Q: How does a small helical protein grip a surface that mixes greasy side chains, exposed backbone and charges of both signs? That is the problem posed by this site on Tax1-binding protein 3.

The target sequence is: MSYIPGQPLTAVVQRVEIHKLRQGENLILGFSIGGGIDQDPTQNPFSEDKTDKGIYVTRVTEGGPAEVAGLKMGDKIMQVNGWDMTMVTHDQARKRLTKKNEEVVRLLVTRHSLQEAVRQSMMS

The starting minibinder, 88 residues long, is: MSSGGYNIELFKREARKIKRELIKELAEAKSENEFMRIGNELVDLVPQSGIFDDEEVLEIMREIIRRKGYSEKIYEMFKRYFEDFAEQ

Predicted starting complex, target first:
């Protein structure tokens, strides 16, 4: 797949399996999210559609489980362990990701093409 | 430590750096919506890392909210997030 300026960007589906790291009573994920139906969608720096209220990855913390699993900044989270993430509040998304009885979360994400992902990382 | 390339000391160091960056960004926010976006990132980080005091973080956020003249309901929302996480 190639990127040519002026053409629509493509999004590809990725499946990411994160094995949380137990640290005391906490299960560490190693990434942060933005978005939600209760949030201002114009705050999303990664979306082409500035009305998109979906959940997106804002940071992947170096050294942590999400980095090891291959999650990338800008990924849009569509599902977590089969649960829909496309029409939820920010807090609902956070709670779905941080269930203390789930040591593994399997994410279905959409990701822009490789060239666009590189362009976005250079803008930050 | 564990297989898969985890580096807990690096993770904690990066988390402390991110916390400082997010607090600075909160202080520089230009709108309640921008504050909310950045605040959500900070609130998500604190319980996940296991190394931060949520009460200290909440007080810093409240001070910034008051200084900027933002709604106290923003503070109450973030306080609820920490309470909900603790109740799991």
């Amino acid at each position: 797949m190639s990127y040519i300026p002026g053409q629509p960007l493509t999004a590809v589906v990725q499946r990411v399996e994160i094995h949380k790291l137990r640290q005391g009573e906490n299960l560490i994920l190693g990434f942060s999210i933005g978005g939600g139906i209760d949030q201002d969608p114009t705050q999303n720096p990664f979306s082409e559609d500035k009305t998109d209220k979906g959940i997106y990855v804002t940071r992947v913390t170096e050294g942590g489980p999400a980095e090891v699993a291959g999650l990338k900044m800008g990924d849009k989270i569509m599902q977590v362990n089969g649960w829909d993430m496309t029409m939820v509040t920010h807090d609902q998304a956070r709670k779905r990701l941080t269930k203390k009885n789930e040591e593994v979360v399997r994410l279905l994400v959409t990701r822009h093409s490789l060239q666009e992902a590189v362009r976005q990382s250079m803008m930050s | 430590m564990s297989s898969g390339g985890y580096n807990i000391e690096l993770f904690k160091r990066e988390a402390r750096k991110i916390k400082r960056e997010l607090i600075k960004e909160l202080a520089e926010a230009k709108s309640e919506n921008e504050f909310m976006r950045i605040g959500n990132e900070l609130v998500d980080l604190v319980p996940q890392s296991g190394i931060f005091d949520d009460e200290e973080v909440l007080e810093i956020m409240r001070e910034i909210i008051r200084r900027k003249g933002y709604s106290e309901k923003i503070y109450e929302m973030f306080k609820r997030y920490f309470e909900d996480f603790a109740e799991q």

A: It has to cover the nonpolar patches while giving polar groups partners to replace the water they lose. All structures and outcomes here are computed predictions, not measurements. Each candidate is built on the best design so far, the incumbent, and compared with it.

Q: Would the binder bind better or worse after E14P and E41V?

A: Far worse, by prediction. Binder Glu41 hydrogen-bonds to target Thr58 and forms a salt bridge with target Arg59, and valine can do neither. Replacing binder Glu14 removes a like charge near target Glu62, but puts proline in the first helix, where it tends to disrupt backbone hydrogen bonding. The candidate cannot be placed reliably on the target, and either edit could be responsible.

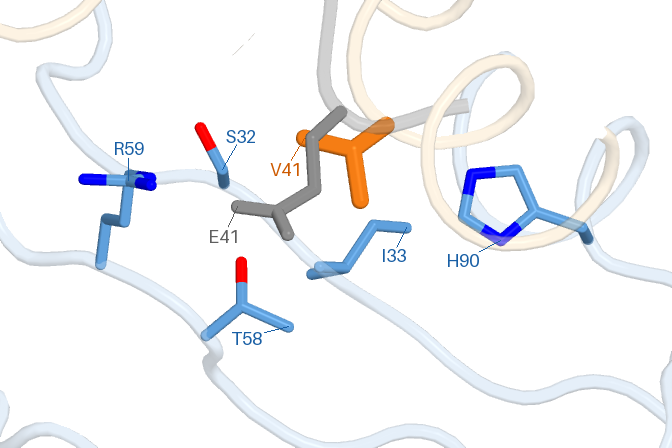
E41V overlaid on the earlier pose, with the old side chain gray, the new one orange, and target residues including Thr58 and Arg59 blue. Each close-up shows one of several predicted models, with close polar atoms joined by dashes; the text goes by what most predictions agree on, which may be fewer bonds.

Q: Can the F11V, K12R and L22M candidate out-bind the incumbent?

A: No, it is predicted to fall far short. Binder Phe11 spreads across target Ile28, Gly30, Thr61, Gly63 and Gly64, whereas valine reaches only Ile28. Binder Asn7 also loses its backbone hydrogen bond to target Gly63. The new Arg12 bonds to target Gln23, and Met22, like the leucine, just grazes target Arg59. Losing the ring is the likeliest cause.

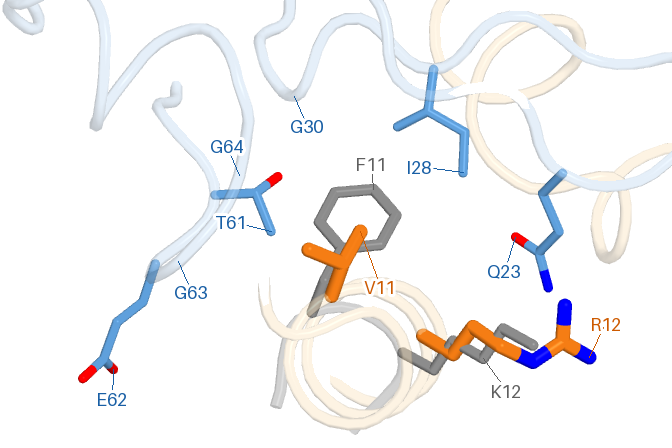
F11V and K12R beside target Gln23, Ile28 and Thr61.

Q: Does combining F11N, L22S and E25D improve binding?

A: No, modelled binding is much worse, with no dependable arrangement of the complex. Small, polar asparagine is probably a poor substitute for the ring against target Ile28. Shortening binder Glu25 could also strain its salt bridge with target Arg59, and serine supports a helix less well than leucine.

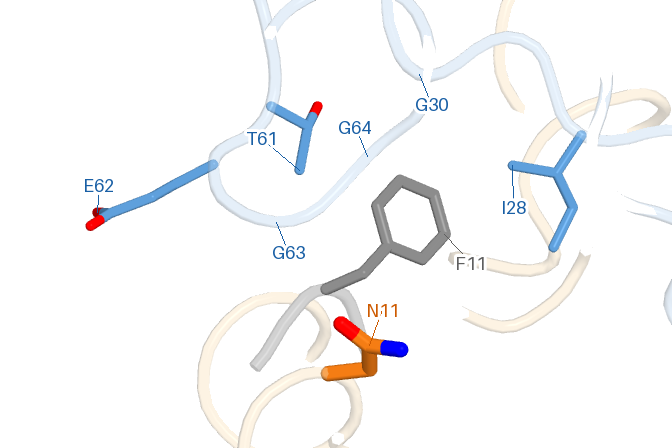
F11N overlaid on the earlier pose near target Ile28, Gly30 and Thr61.

Q: Would binding be better or worse after Y6V and N33Q?

A: Neither, it is expected to be similar. In the binder's opening loop, Val6 still rests on target Pro65 and Val68, but gives up tyrosine's contact with Leu21 and its hydrogen bond to the His19 backbone. In the second helix, binder Gln33 touches target Asp40 without the former hydrogen bond and leaves target Gln43. Those interactions appear dispensable here, but the incumbent stays.

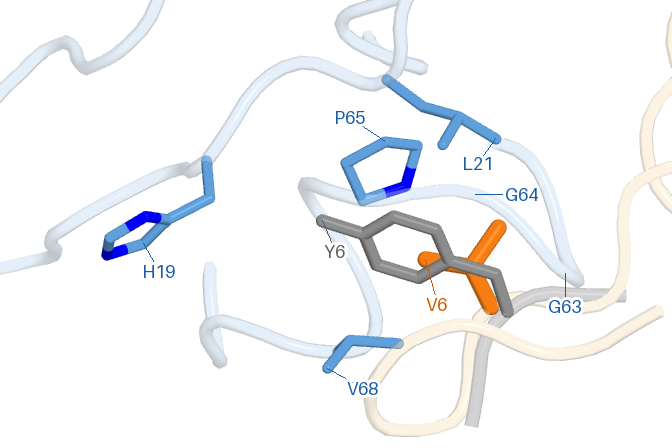
Y6V among target His19, Leu21, Pro65 and Val68.

Q: Can a candidate with D44N and D84E beat the incumbent?

A: No, its predicted binding is far weaker. Binder Asp44, in the second helix, pairs with target Arg94. Neutral asparagine loses that salt bridge, though it still bonds to target His90 and picks up Ser32 and the Ile33 backbone. Binder Glu84 keeps the bridge to target Lys95. Elsewhere, hydrogen bonds to target Thr58 and Phe31 disappear, so the damage may spread along the second helix.

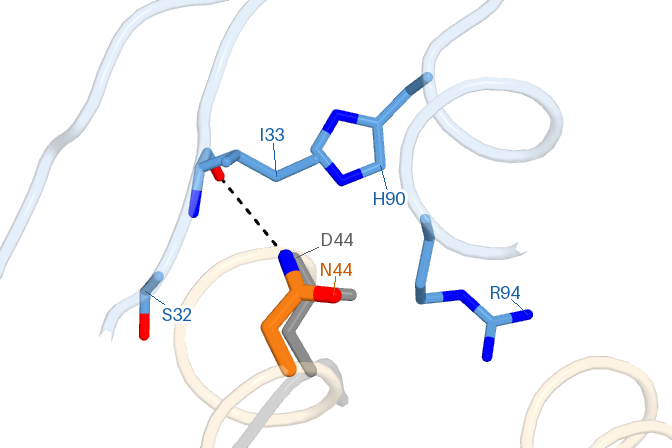
D44N with target Ser32, Ile33, His90 and Arg94.

Q: Do Y6V, N33S and M77K improve binding?

A: Yes, according to the prediction, and all three carry forward in a new incumbent. Binder Val6 trades tyrosine's wider contacts for target Gly64 and Pro65. Binder Ser33 preserves the hydrogen bond to target Asp40 that glutamine loses. Binder Lys77 brushes target Asp38 and Gln39, where methionine has no lasting contact. Since Y6V also appears in a tie, the serine or the added positive charge may explain the gain, but neither is isolated.

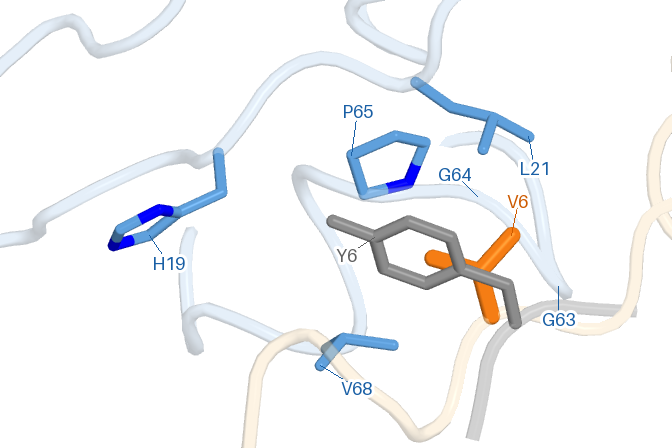
Y6V near target Leu21, Gly64 and Pro65.

Q: Would the binder do better or worse with M1I, S49L and G50S?

A: Worse, the modelling suggests. Binder Ser50 gains a hydrogen bond to target Asn26, Leu49 loses a faint touch on target Ile28, and the first residue stays off the interface. Farther away, binder Gln88 loses its bonds to the target backbone at Thr98 and Lys100. The local contacts do not explain that distant change.

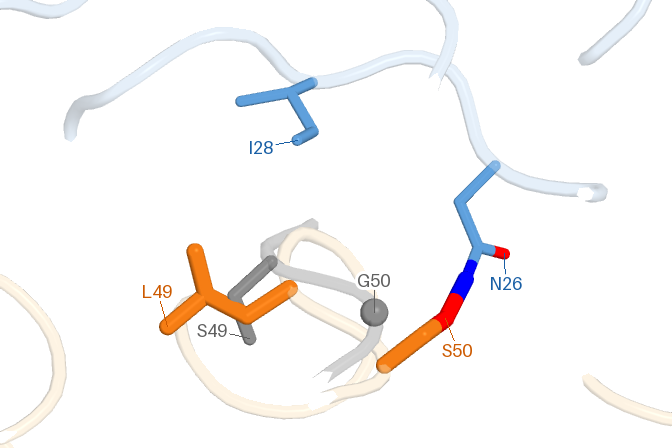
G50S and S49L beside target Asn26 and Ile28.

Q: Can E14I, E41V and P47V together out-bind the incumbent?

A: No, the candidate is computed to fall far short, and its placement is uncertain. Binder Pro47 only skims target Asn26, while valine at binder position 41 again removes the partner for target Thr58 and Arg59. A second failure, this time without a new proline, points toward E41V, although both candidates also replace binder Glu14.

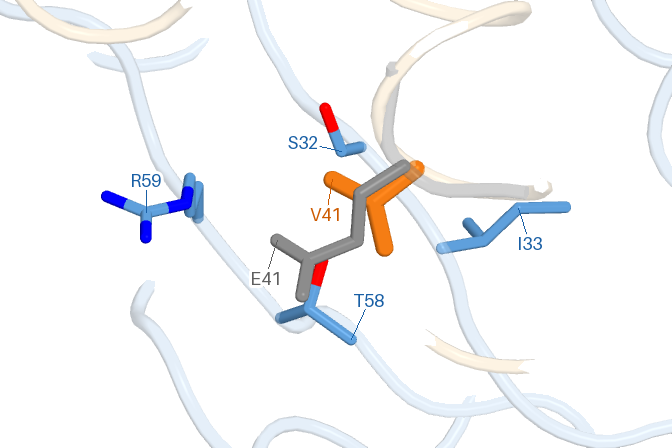
E41V overlaid on the earlier pose beside target Ser32, Thr58 and Arg59.

Q: Does pairing R37Q with D84E improve binding?

A: No, the predicted effect is roughly neutral. Binder residue 37 swaps a hydrogen bond with target Gln43 for one with Tyr56, and binder Glu84 retains the salt bridge to target Lys95. Tolerance of D84E here suggests that D44N drives the earlier loss.

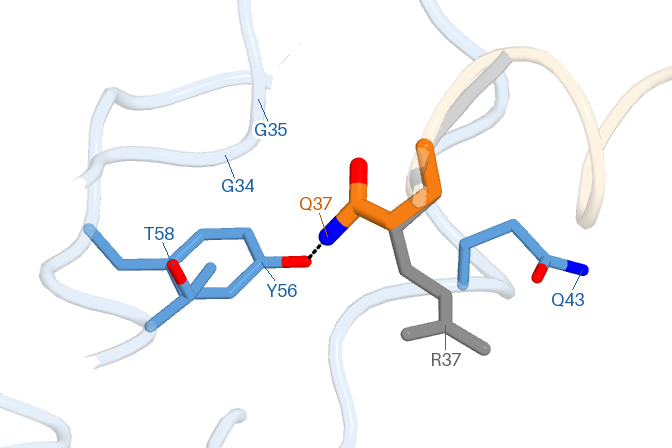
R37Q with target Gln43, Tyr56 and Thr58.

Q: Would the binder bind better or worse after I18P and E41D?

A: Worse, as modelled. Binder Asp41 still hydrogen-bonds to target Thr58 but loses the bridge to Arg59, plausibly because it is one carbon shorter. Binder Pro18 loses isoleucine's contact with target Thr61 and may distort the first helix. Binder Asp84 also parts from target Lys95, and extra packing by binder Phe11 does not make up the difference.

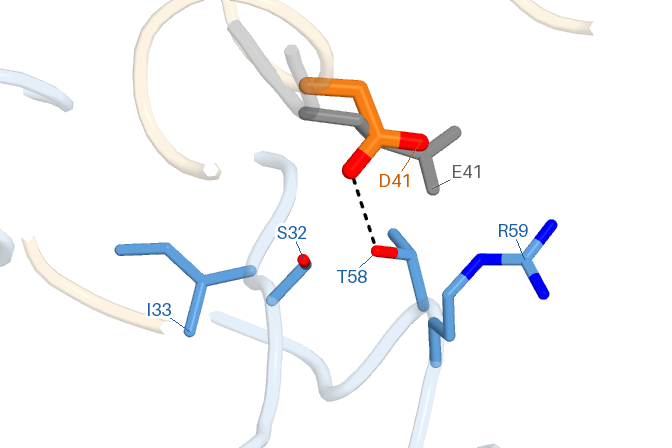
E41D near target Ser32, Ile33, Thr58 and Arg59.

Q: Can the E21V, E34D and V43L candidate overtake the incumbent?

A: No, it is expected to bind far less well. Valine removes binder Glu21's salt bridge with target Arg59, and the other edits erase light touches on target Gln43 and Arg94. Binder Ser33 and Arg37 also lose their hydrogen bonds to target Asp40 and Gln43. The missing charge is a reasonable suspect, as is a shift in the second helix.

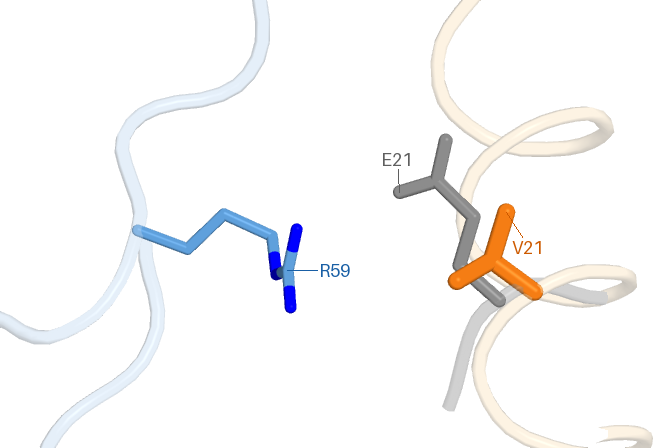
E21V beside target Arg59.

Q: Do F11Y and I18E improve binding?

A: Yes, predicted binding improves, and both edits join the incumbent. Binder Tyr11 keeps an aromatic ring against target Ile28, Thr61 and Gly64, though it no longer lies on Gly30 or Gly63. Binder Glu18 gives up isoleucine's packing on target Arg59 and adds a hydrogen bond to Thr61. That bond may help, but this pair alone cannot assign the credit.

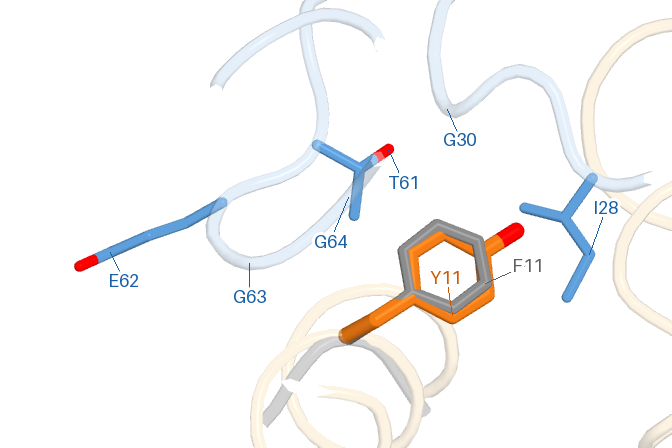
F11Y among target Ile28, Thr61 and Gly64.

Q: Would the binder bind better or worse after Y11F and Q48D?

A: Worse, by prediction. Binder Phe11 regains target Gly30 and Gly63, so touching more residues is no guarantee of improvement. Binder Asp48, like the glutamine, lies against target Ile28 and Leu29 and bonds to the Leu29 and Gly30 backbone. Apart from a lost bond between binder Gln88 and target Thr98, the contacts offer little explanation.

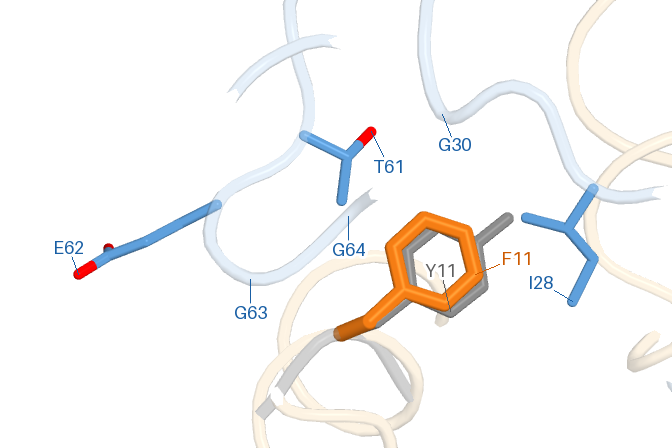
Y11F with target Ile28, Gly30, Thr61 and Gly63.

Q: Can a candidate carrying S2P, I8L and A86K out-bind the incumbent?

A: No, the prediction is a tie. Binder positions 2 and 86 have no stable target contact before or after. Binder Leu8 keeps target Leu21 but leaves Gln23. Elsewhere, a hydrogen bond to target Asn26 appears and binder Gln48 slips off target Ile28, small changes that may cancel.

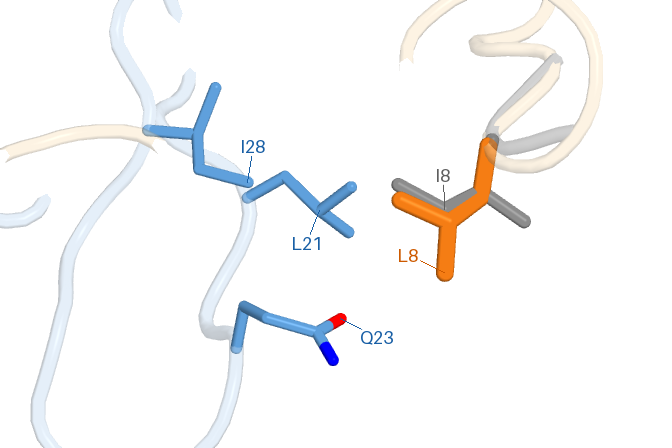
I8L beside target Leu21, Gln23 and Ile28.

Q: Does the combination of S2P, Q48D and A86K improve binding?

A: No, it is modelled as about neutral. Binder Asp48 again preserves glutamine's bonds to the target backbone, and the other edited residues stay clear of the target. Since Q48D is tolerated here, Y11F is the likelier cause of their joint loss. That suggests tyrosine has an advantage, though no contact clearly accounts for it.

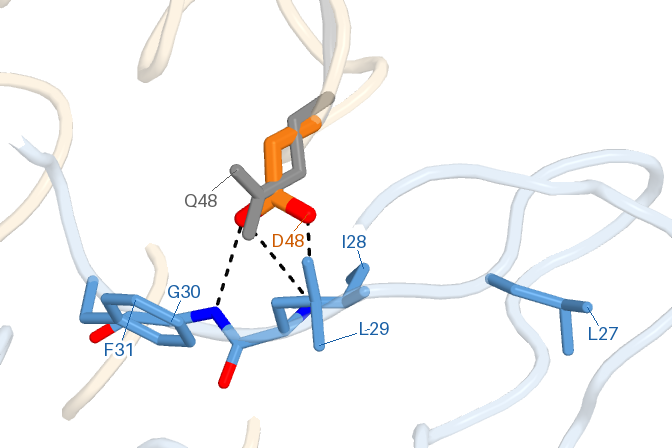
Q48D near target Ile28, Leu29 and Gly30.

Q: Would binding be better or worse with Y11D and E18N?

A: Far worse in the prediction, which yields no trustworthy bound structure. Aspartate replaces the binder's ring with a small charged group, probably costly to bury against target Ile28. Asparagine at binder position 18 may also miss the hydrogen bond to target Thr61.

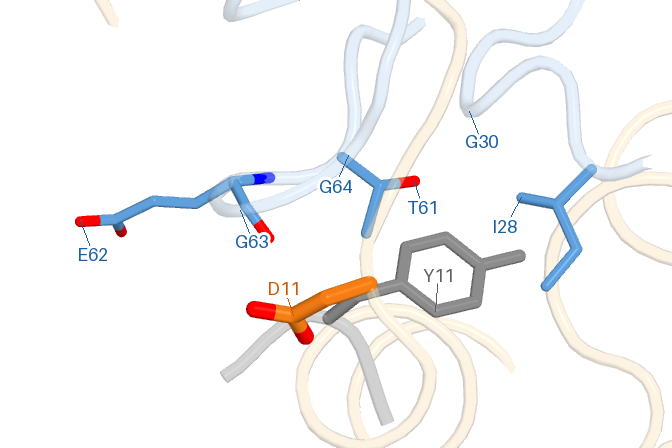
Y11D overlaid on the earlier pose near target Ile28, Thr61 and Glu62.

Q: Which design comes out best overall?

A: The incumbent carrying Y6V, F11Y, I18E, N33S and M77K. It is predicted to bind far better than the start, with a confidently modelled interface.

Its sequence is: MSSGGVNIELYKREARKEKRELIKELAEAKSESEFMRIGNELVDLVPQSGIFDDEEVLEIMREIIRRKGYSEKIYEKFKRYFEDFAEQ

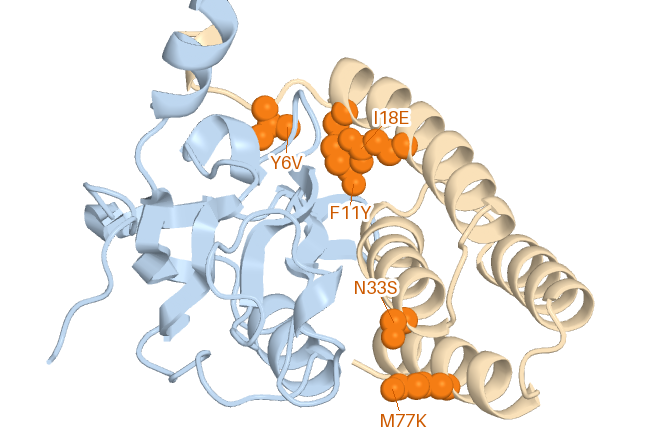
The whole final complex, with the target pale blue, the binder pale orange and side chains that differ from the start as orange spheres.

Q: What does this target want from a binder?

A: The predictions favor an aromatic ring at binder position 11, preferably tyrosine, over target Ile28, Thr61 and Gly64. They favor glutamates at binder positions 21 and 41 to reach target Arg59, and a hydrogen-bonding glutamate at 18 for target Thr61. Binder Asp44 seems worth keeping, although in the final design it meets target Ser32 and Ile33 instead of Arg94, leaving the reason uncertain.

Around that core, compact Val6 and Ser33 suit the binder's edges, glutamine or aspartate at 48 can bond to the target backbone, and either acid at 84 can pair with target Lys95. Because the edits come in groups, these assignments are inferences. The predictions argue against small residues at binder position 11, prolines in the first helix, and shortening or removing the acids that face target Arg59.